# A nanobody against the helical face of YdgT

A tryptophan near the end of the chain was the landmark of this site on YdgT, a transcription modulator from Symbiopectobacterium. The site also took in a hydrophobic tail, a pair of isoleucines and several charged residues on the helices. All structures and binding effects described here came from computation, and none should be taken as an experimental result.

Target: MTTAEYLLKFRKVNTLDSLEKLYDHLNYSLTDNKEIINMSRAADHRRAELSTGGKLYDLGCIPKSVWRFVL

Starting nanobody: QVQLVESGGGVVQPGRSLRLSCAASGFTFDFGATGWYRQAPGKQRELVASISSPADIINYADSVKGRFTISRDNSKNTMYLQMNSLKPEDTAVYYCAKSFSYTSRGYNYWGQGTQVTVSS

Predicted structure:
Amino acid sequence: MTTAEYLLKFRKVNTLDSLEKLYDHLNYSLTDNKEIINMSRAADHRRAELSTGGKLYDLGCIPKSVWRFVL
Amino acid sequence: QVQLVESGGGVVQPGRSLRLSCAASGFTFDFGATGWYRQAPGKQRELVASISSPADIINYADSVKGRFTISRDNSKNTMYLQMNSLKPEDTAVYYCAKSFSYTSRGYNYWGQGTQVTVSS
Repeated sequence: MTTAEYLLKFRKVNTLDSLEKLYDHLNYSLTDNKEIINMSRAADHRRAELSTGGKLYDLGCIPKSVWRFVL
Repeated sequence: QVQLVESGGGVVQPGRSLRLSCAASGFTFDFGATGWYRQAPGKQRELVASISSPADIINYADSVKGRFTISRDNSKNTMYLQMNSLKPEDTAVYYCAKSFSYTSRGYNYWGQGTQVTVSS
């Protein structure tokens, strides 16, 4: 699955707590490094969206100032 | 498949410099967190320095600020730690580590470590 496809999955949850539960499940269950990389990129993107009040960003469009809230 | 190999450790006198290298295979340094950790005998492993991409946020432990510099060369797929003004307290095994998460979550990939010994 692509990063964009994983992002659609992560956008079905709307709290950081539910996001982290989904991330932990996928990080445990995936064994292919390309899948883990794509999934991890999507999870971080969604962490950034949720950390700033749920504003949606296109992939690659999150400002550097927003990344400071993803810790 | 995902591998990290540290090199550049050794025995040096106080006040001297070393440059550690972390050669990566199976990934690139374009996203997530990469860092240097160290562990002295009988102590817990501690973060020394990290880079979190894509924002390129760099963090240092207070004990190394102004002396150590983390960097990377994407053309060589290699991360570096320049260690200047070395002190006996810097003696440890140094590990590079990788997370594909921007945060510290999923630091699942570790090198075997390289020994740094600072003594007279």

Numbering ran sequentially along each chain, without an antibody scheme. At the start, the target's Trp67 lay against Pro54 and Ala55 of the binder's CDR2 loop and Tyr102 of CDR3. CDR3 also reached the target's Ile37, Arg47 and terminal Leu71, while CDR1 met its Arg41 and Asp44. Each variant was compared with its parent, the best design up to that point.

## The hydrophobic patches and the tail

Phe100Ser made predicted binding weaker. In the parent, this CDR3 ring rested on the target's Ile37, but with serine the binder could not be placed reliably. A small polar side chain was probably poor cover for an isoleucine, though the uncertain structure could not confirm that.

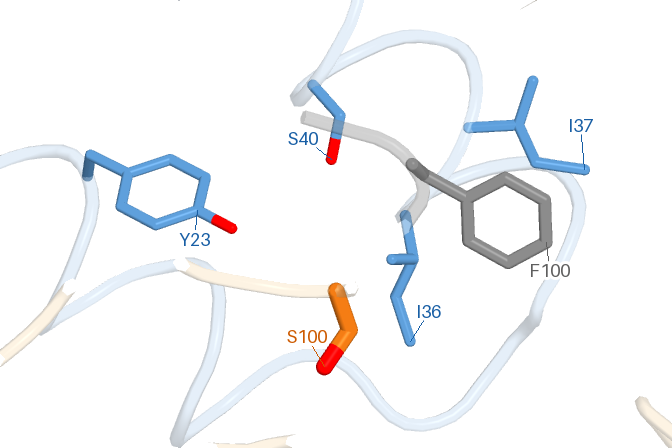
Phe100Ser overlaid on the parent's pose, with the old side chain gray, the new one orange, and target Tyr23, Ile36, Ile37 and Ser40 blue. In every panel, a dashed line is a polar contact in that particular model; the description keeps to bonds found in a majority of the models.

There was reason to expect that Pro54Ile weakened binding. The CDR2 proline had lain against the target's Trp67, and the variant had no dependable docking position. Proline sits well on aromatic rings and restrains a loop, and isoleucine may have given up either advantage.

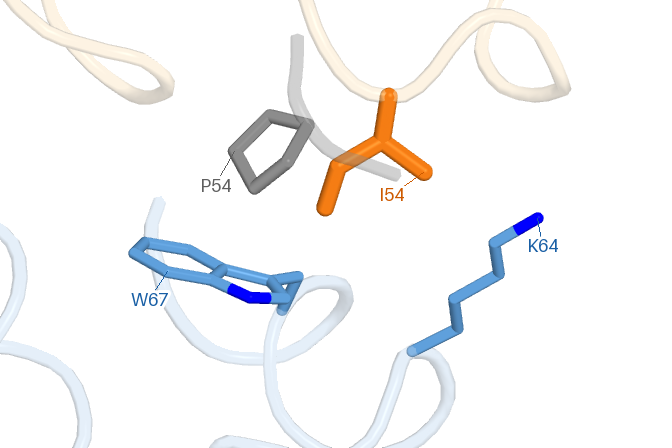
Pro54Ile overlaid on the parent's pose, with target Lys64 and Trp67.

For the Phe27Val variant, predicted affinity rose, and it became the parent. The CDR1 phenylalanine had made no lasting contact, whereas valine settled against the target's Ile37. The binder's Thr28 also gained a hydrogen bond to target Arg41, and its Phe100 reached target Ile36. The smaller side chain may have let both loops seat more closely.

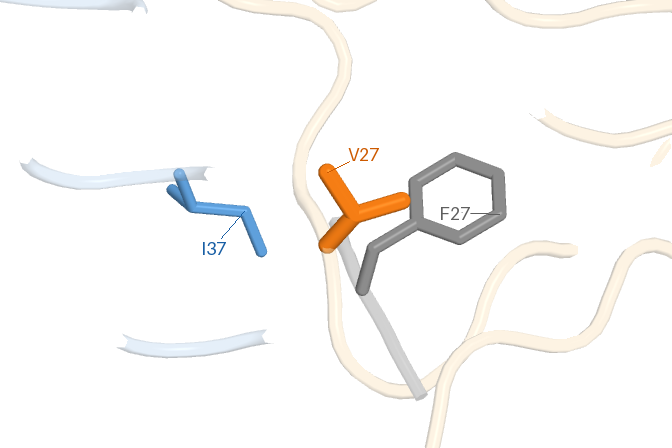
Phe27Val beside target Ile37.

Ser52Arg made modelled binding stronger and was carried forward. This CDR2 serine had no steady partner, and arginine only grazed Val70 and Leu71 in the target's tail. A long, positive side chain could suit the exposed carbonyls at a chain end, but so light a contact explained little.

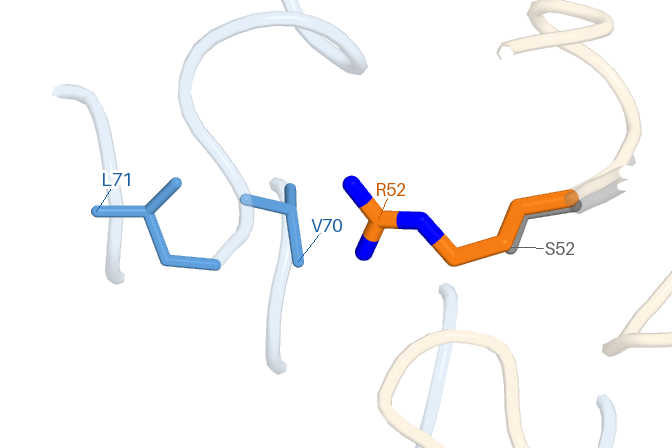
Ser52Arg beside target Val70 and Leu71.

## The central helix and the acidic edge

Phe31Tyr was expected to weaken binding. In the parent, this CDR1 ring now lay on the target's Ile37 and Arg41. Tyrosine kept Arg41 but traded Ile37 for packing and a hydrogen bond with Asp44. CDR3 picked up contacts, but the binder's Val27 left Ile37, and its Thr28 and Asp30 released Arg41. Satisfying the hydroxyl apparently pulled CDR1 out of place.

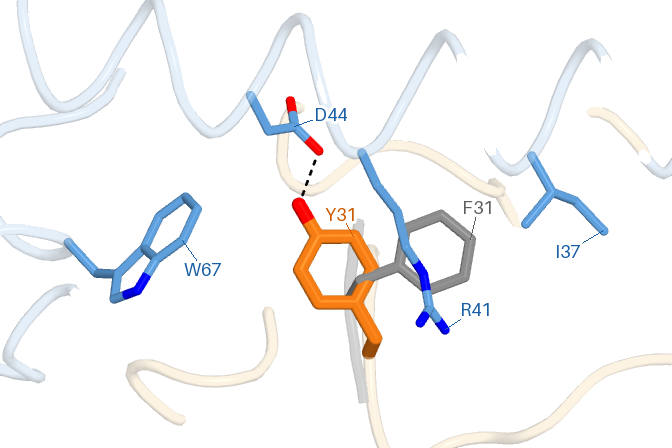
Phe31Tyr among target Ile37, Arg41, Asp44 and Trp67.

For the Arg105Ser variant, computed affinity stayed about level, and the parent was retained. The CDR3 arginine had formed salt bridges with the target's Glu20 and Asp24, while serine held on to nothing. Exposed ion pairs often barely repay the cost of shedding water, which may be why these were dispensable here.

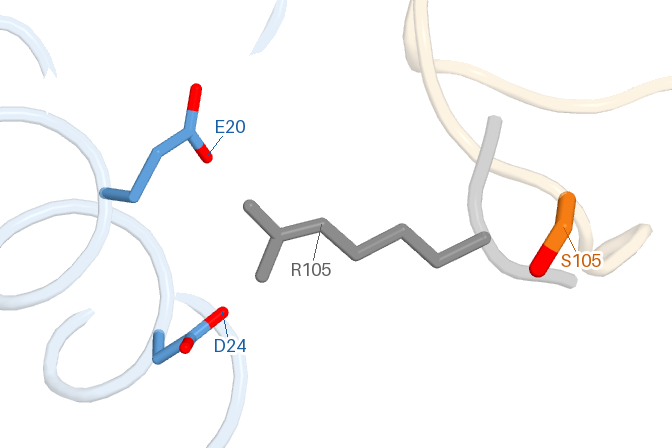
Arg105Ser opposite target Glu20 and Asp24.

Phe100Trp made predicted binding much weaker. Phenylalanine had covered both Ile36 and Ile37 of the target. Tryptophan kept only Ile37, and the binder's Tyr109 lost its hydrogen bond to target Asn33. The larger ring seemed to fit this patch badly despite being hydrophobic.

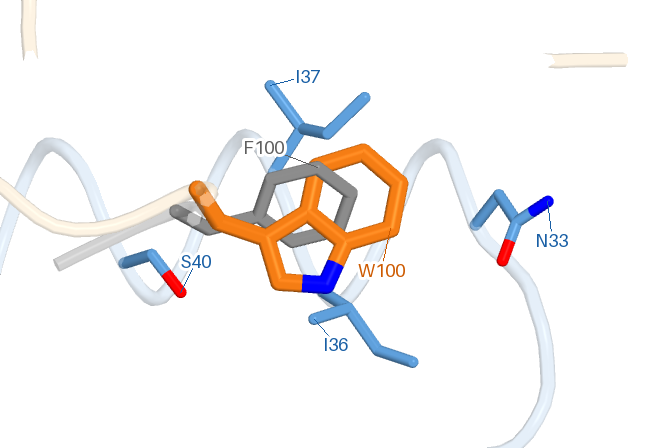
Phe100Trp among target Asn33, Ile36, Ile37 and Ser40.

There was reason to expect that Tyr107Lys strengthened binding, and it joined Val27 and Arg52 in the parent. Neither side chain at this CDR3 position touched the target consistently, although the binder's Arg105 gained packing against target Tyr23. A shift in the loop or extra positive charge near the target's acids might have helped, but direct contacts offered no explanation.

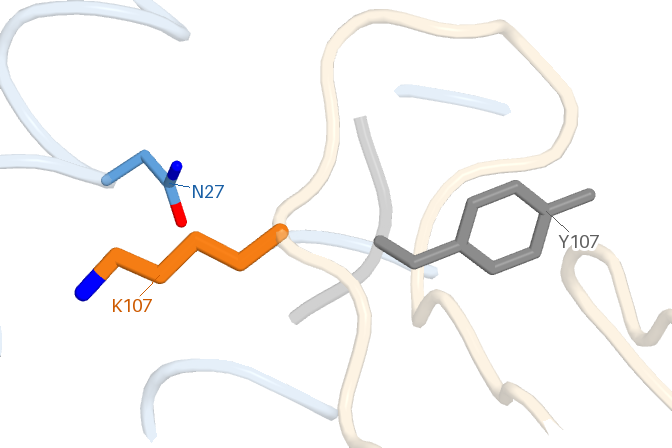
Tyr107Lys with target Asn27.

When Phe31Tyr was tried on this new parent, predicted affinity fell sharply. Tyrosine again left the target's Ile37 and hydrogen-bonded to Asp44. The binder gained a salt bridge from Asp56 to target Lys64 and a hydrogen bond from Ser101 to target Asp44, but its Val2, Val27 and Thr28 lost their partners. The new polar contacts again appeared to be a poor exchange.

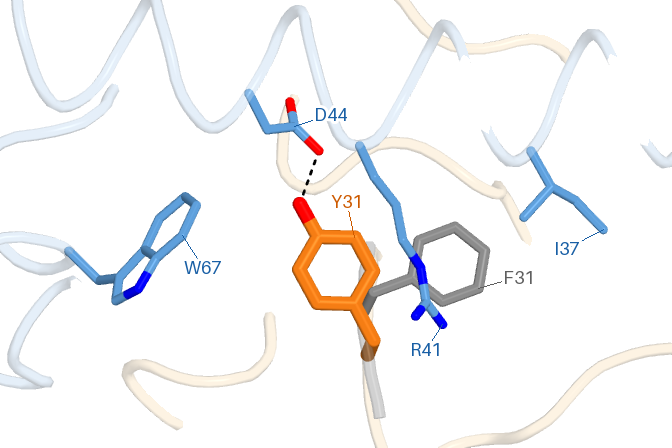
Phe31Tyr in the Lys107 parent, among target Ile37, Arg41, Asp44 and Trp67.

Tyr109Ser made modelled binding weaker. The tyrosine at the end of CDR3 had hydrogen-bonded to the target's Asn33. Serine made no stable contact, and the binder's framework Val2 came off Asn33 too. Serine also carries a hydroxyl, but presumably lacked the reach.

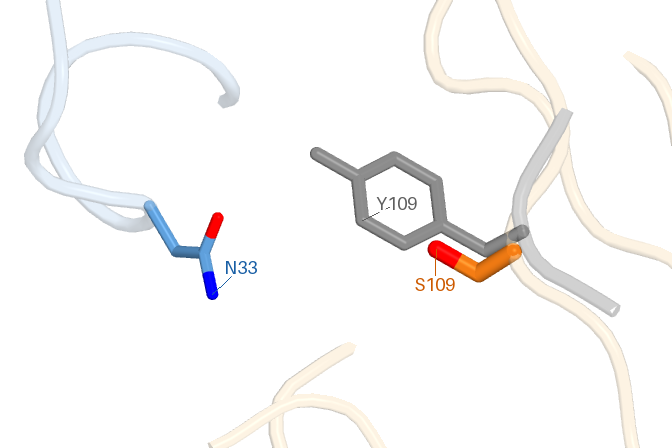
Tyr109Ser beside target Asn33.

## Around the target's Arg47 and Ile37

Thr103Ala was expected to weaken binding greatly. The CDR3 threonine had leaned on the target's Leu71. Alanine lay against Arg47 instead, and the binder's Ile57 parted from target Arg68. The branched threonine may have helped hold the end of the target chain against both CDR2 and CDR3.

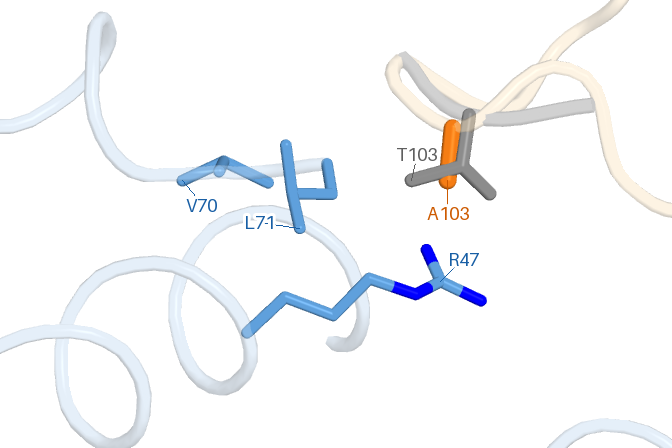
Thr103Ala among target Arg47, Val70 and Leu71.

For the Ser101Glu variant, computed affinity fell steeply. The CDR3 serine had hydrogen-bonded to the target's Arg47. Glutamate made a salt bridge there and engaged target Tyr23, but also brought its charge close to target Asp44, while the binder's Val2, Val27 and Thr28 lost contacts. Repulsion and added bulk probably outweighed the new ion pair.

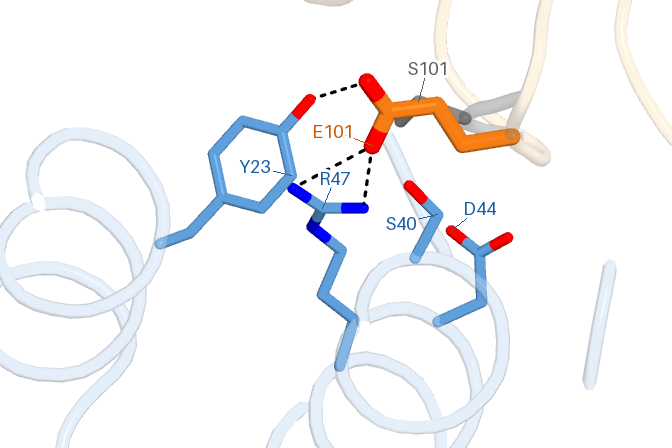
Ser101Glu among target Tyr23, Ser40, Asp44 and Arg47.

The reversion Val27Phe made little difference to predicted binding, so valine stayed. Phenylalanine only brushed the target's Ile37, where valine had packed, and the binder's Phe100 lost target Ile36. Valine's earlier advantage thus seemed to depend on the rest of the binder, which had since acquired Arg52 and Lys107.

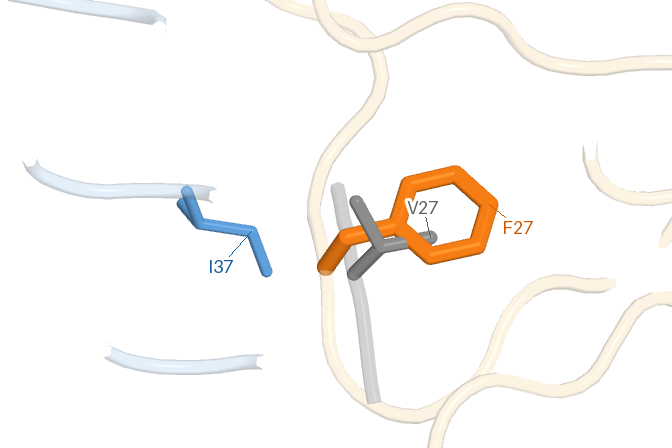
Val27Phe beside target Ile37.

There was reason to expect that Gly32Phe made binding much weaker. This CDR1 glycine had scarcely met the target's Asp44, whereas phenylalanine spread over Ile37, Ser40 and Arg41. CDR3 gained hydrogen bonds, but the binder's Val2, Val27 and Thr28 again disengaged. The ring probably acted as a wedge, taking surface that its neighbours had been using.

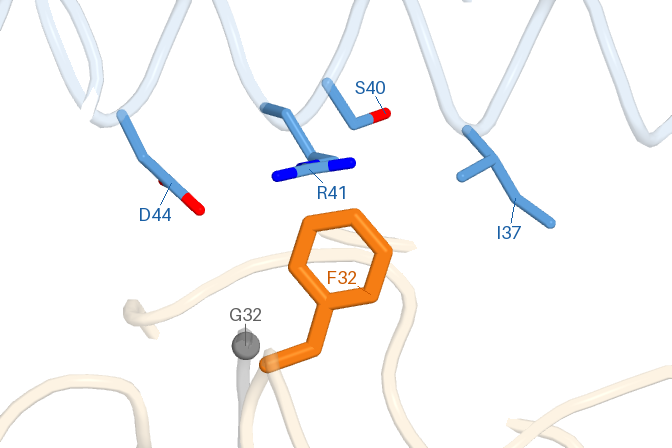
Gly32Phe among target Ile37, Ser40, Arg41 and Asp44.

## The flanks and the centre of the site

For the Arg105His variant, predicted affinity fell. Histidine preserved the packing on the target's Glu20 and Tyr23 and avoided the like charge of Arg47, but lost the salt bridges to Glu20 and Asp24. Serine had shed those without penalty, so their loss was not a full explanation. Either histidine fitted poorly, or arginine mattered more once the binder carried Lys107.

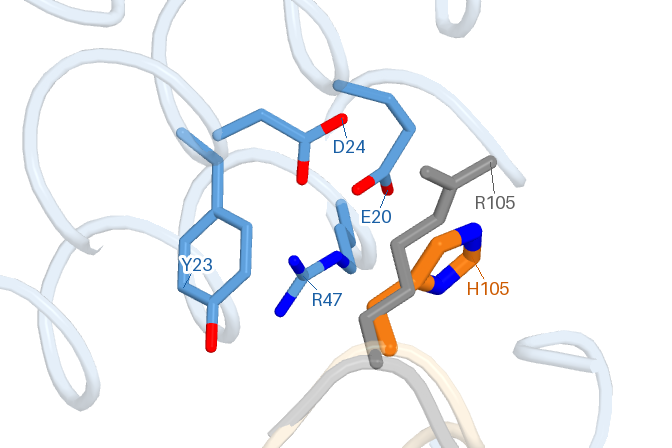
Arg105His among target Glu20, Tyr23, Asp24 and Arg47.

Arg52Ile made modelled binding far weaker. In this parent, the arginine donated a hydrogen bond to the backbone of the target's Val70, which an isoleucine side chain cannot do. Isoleucine sat on target Leu71 instead, as did the binder's Tyr102, while its Thr103 lost that contact. The tail seemed to favor a long hydrogen-bond donor here over more hydrophobic surface.

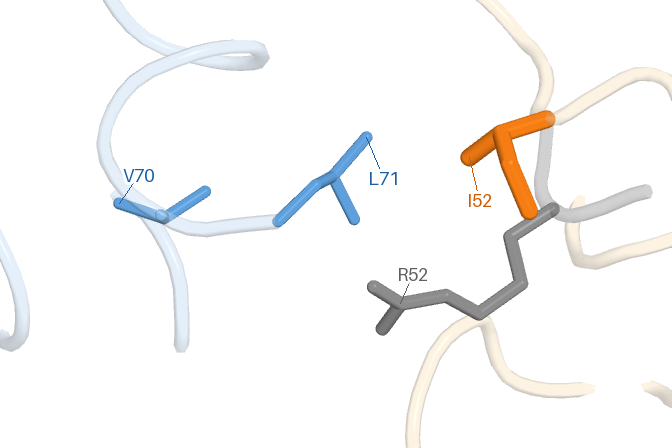
Arg52Ile beside target Val70 and Leu71.

Phe100Val was expected to weaken binding severely. Valine touched the target's Ser40 in place of Ile36 and Ile37. Among other rearrangements, the binder's Lys107 moved onto Ile36 and its Thr103 left target Leu71. Together with serine and tryptophan, this suggested that the patch needed the particular size and shape of a phenyl ring.

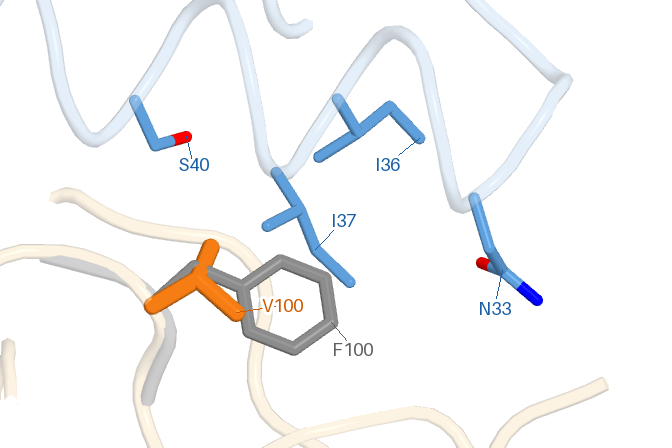
Phe100Val among target Asn33, Ile36, Ile37 and Ser40.

For the Asp30Thr variant, computed affinity dropped. The CDR1 aspartate had formed a salt bridge with the target's Arg41, and neutral threonine found no regular partner. The binder's Phe31 and Ala55 gained packing, but its Val2, Val27 and Thr28 lost their contacts. The ion pair may therefore have helped position the whole loop.

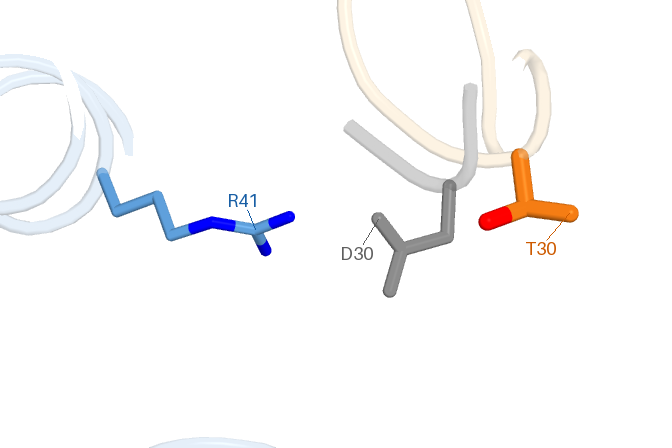
Asp30Thr beside target Arg41.

Tyr102Lys made predicted binding much weaker. The CDR3 tyrosine had nestled against the target's Asp44, Trp67 and Val70, with a backbone hydrogen bond to Asp44 and another bond to the main chain of Trp67. Lysine merely skimmed target Leu71, and the binder's Arg52 and Arg105 lost their holds on Val70 and Tyr23 respectively. A flexible, charged chain apparently could not replace a ring spanning helix and tail.

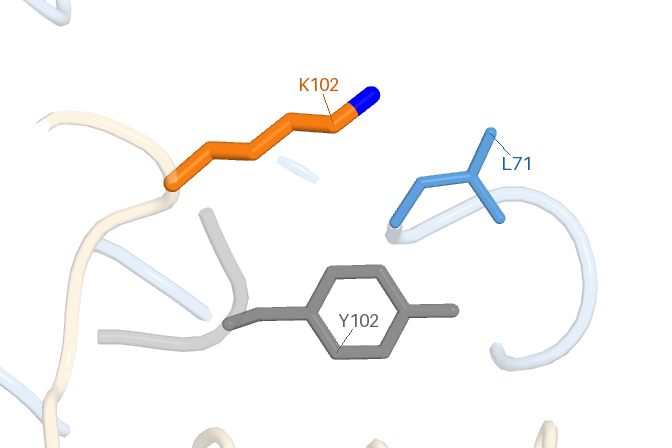
Tyr102Lys beside target Leu71, with the parent overlaid on the variant's pose.

## The whole interface

The best design was Phe27Val + Ser52Arg + Tyr107Lys. It was predicted to bind far better than the starting nanobody, with moderate confidence in the modelled interface.

Final nanobody: QVQLVESGGGVVQPGRSLRLSCAASGVTFDFGATGWYRQAPGKQRELVASIRSPADIINYADSVKGRFTISRDNSKNTMYLQMNSLKPEDTAVYYCAKSFSYTSRGKNYWGQGTQVTVSS

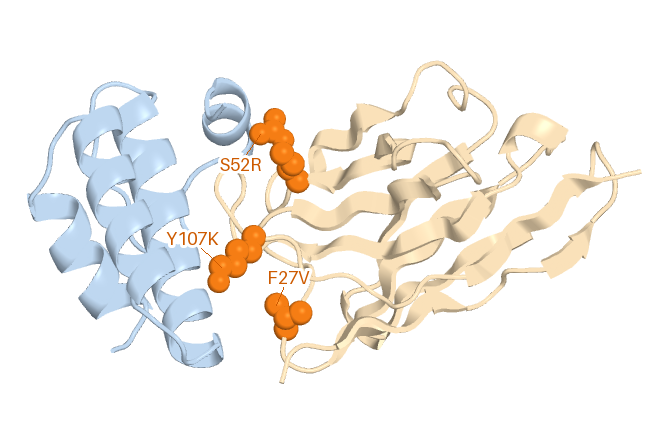
The final complex, with the target pale blue, the binder pale orange and the side chains that differ from the start as orange spheres.

The predictions favored a closely fitted CDR3: phenylalanine at 100 on the target's Ile36 and Ile37, a small neutral serine at 101 by its Arg47, tyrosine at 102 between its Asp44 and Trp67, threonine at 103 on its Leu71, and tyrosine at 109 reaching its Asn33. In CDR2 they favored arginine at 52 for the target's tail and proline at 54 for its tryptophan. In CDR1 they favored aspartate at 30 and phenylalanine at 31 against the target's Arg41, with glycine leaving room at 32. Lysine at binder position 107 helped without a steady contact, while the case for valine at 27 and arginine at 105 depended on the comparison.

The predictions argued against resizing the binder's Phe100, stripping the ring from 102, trimming 103 or putting a hydrophobic residue at 52. They also disfavored a hydroxyl at 31, bulk at 32 and an acid at 101, each of which made new contacts while loosening CDR1's modelled hold on the target's Ile37 and Arg41.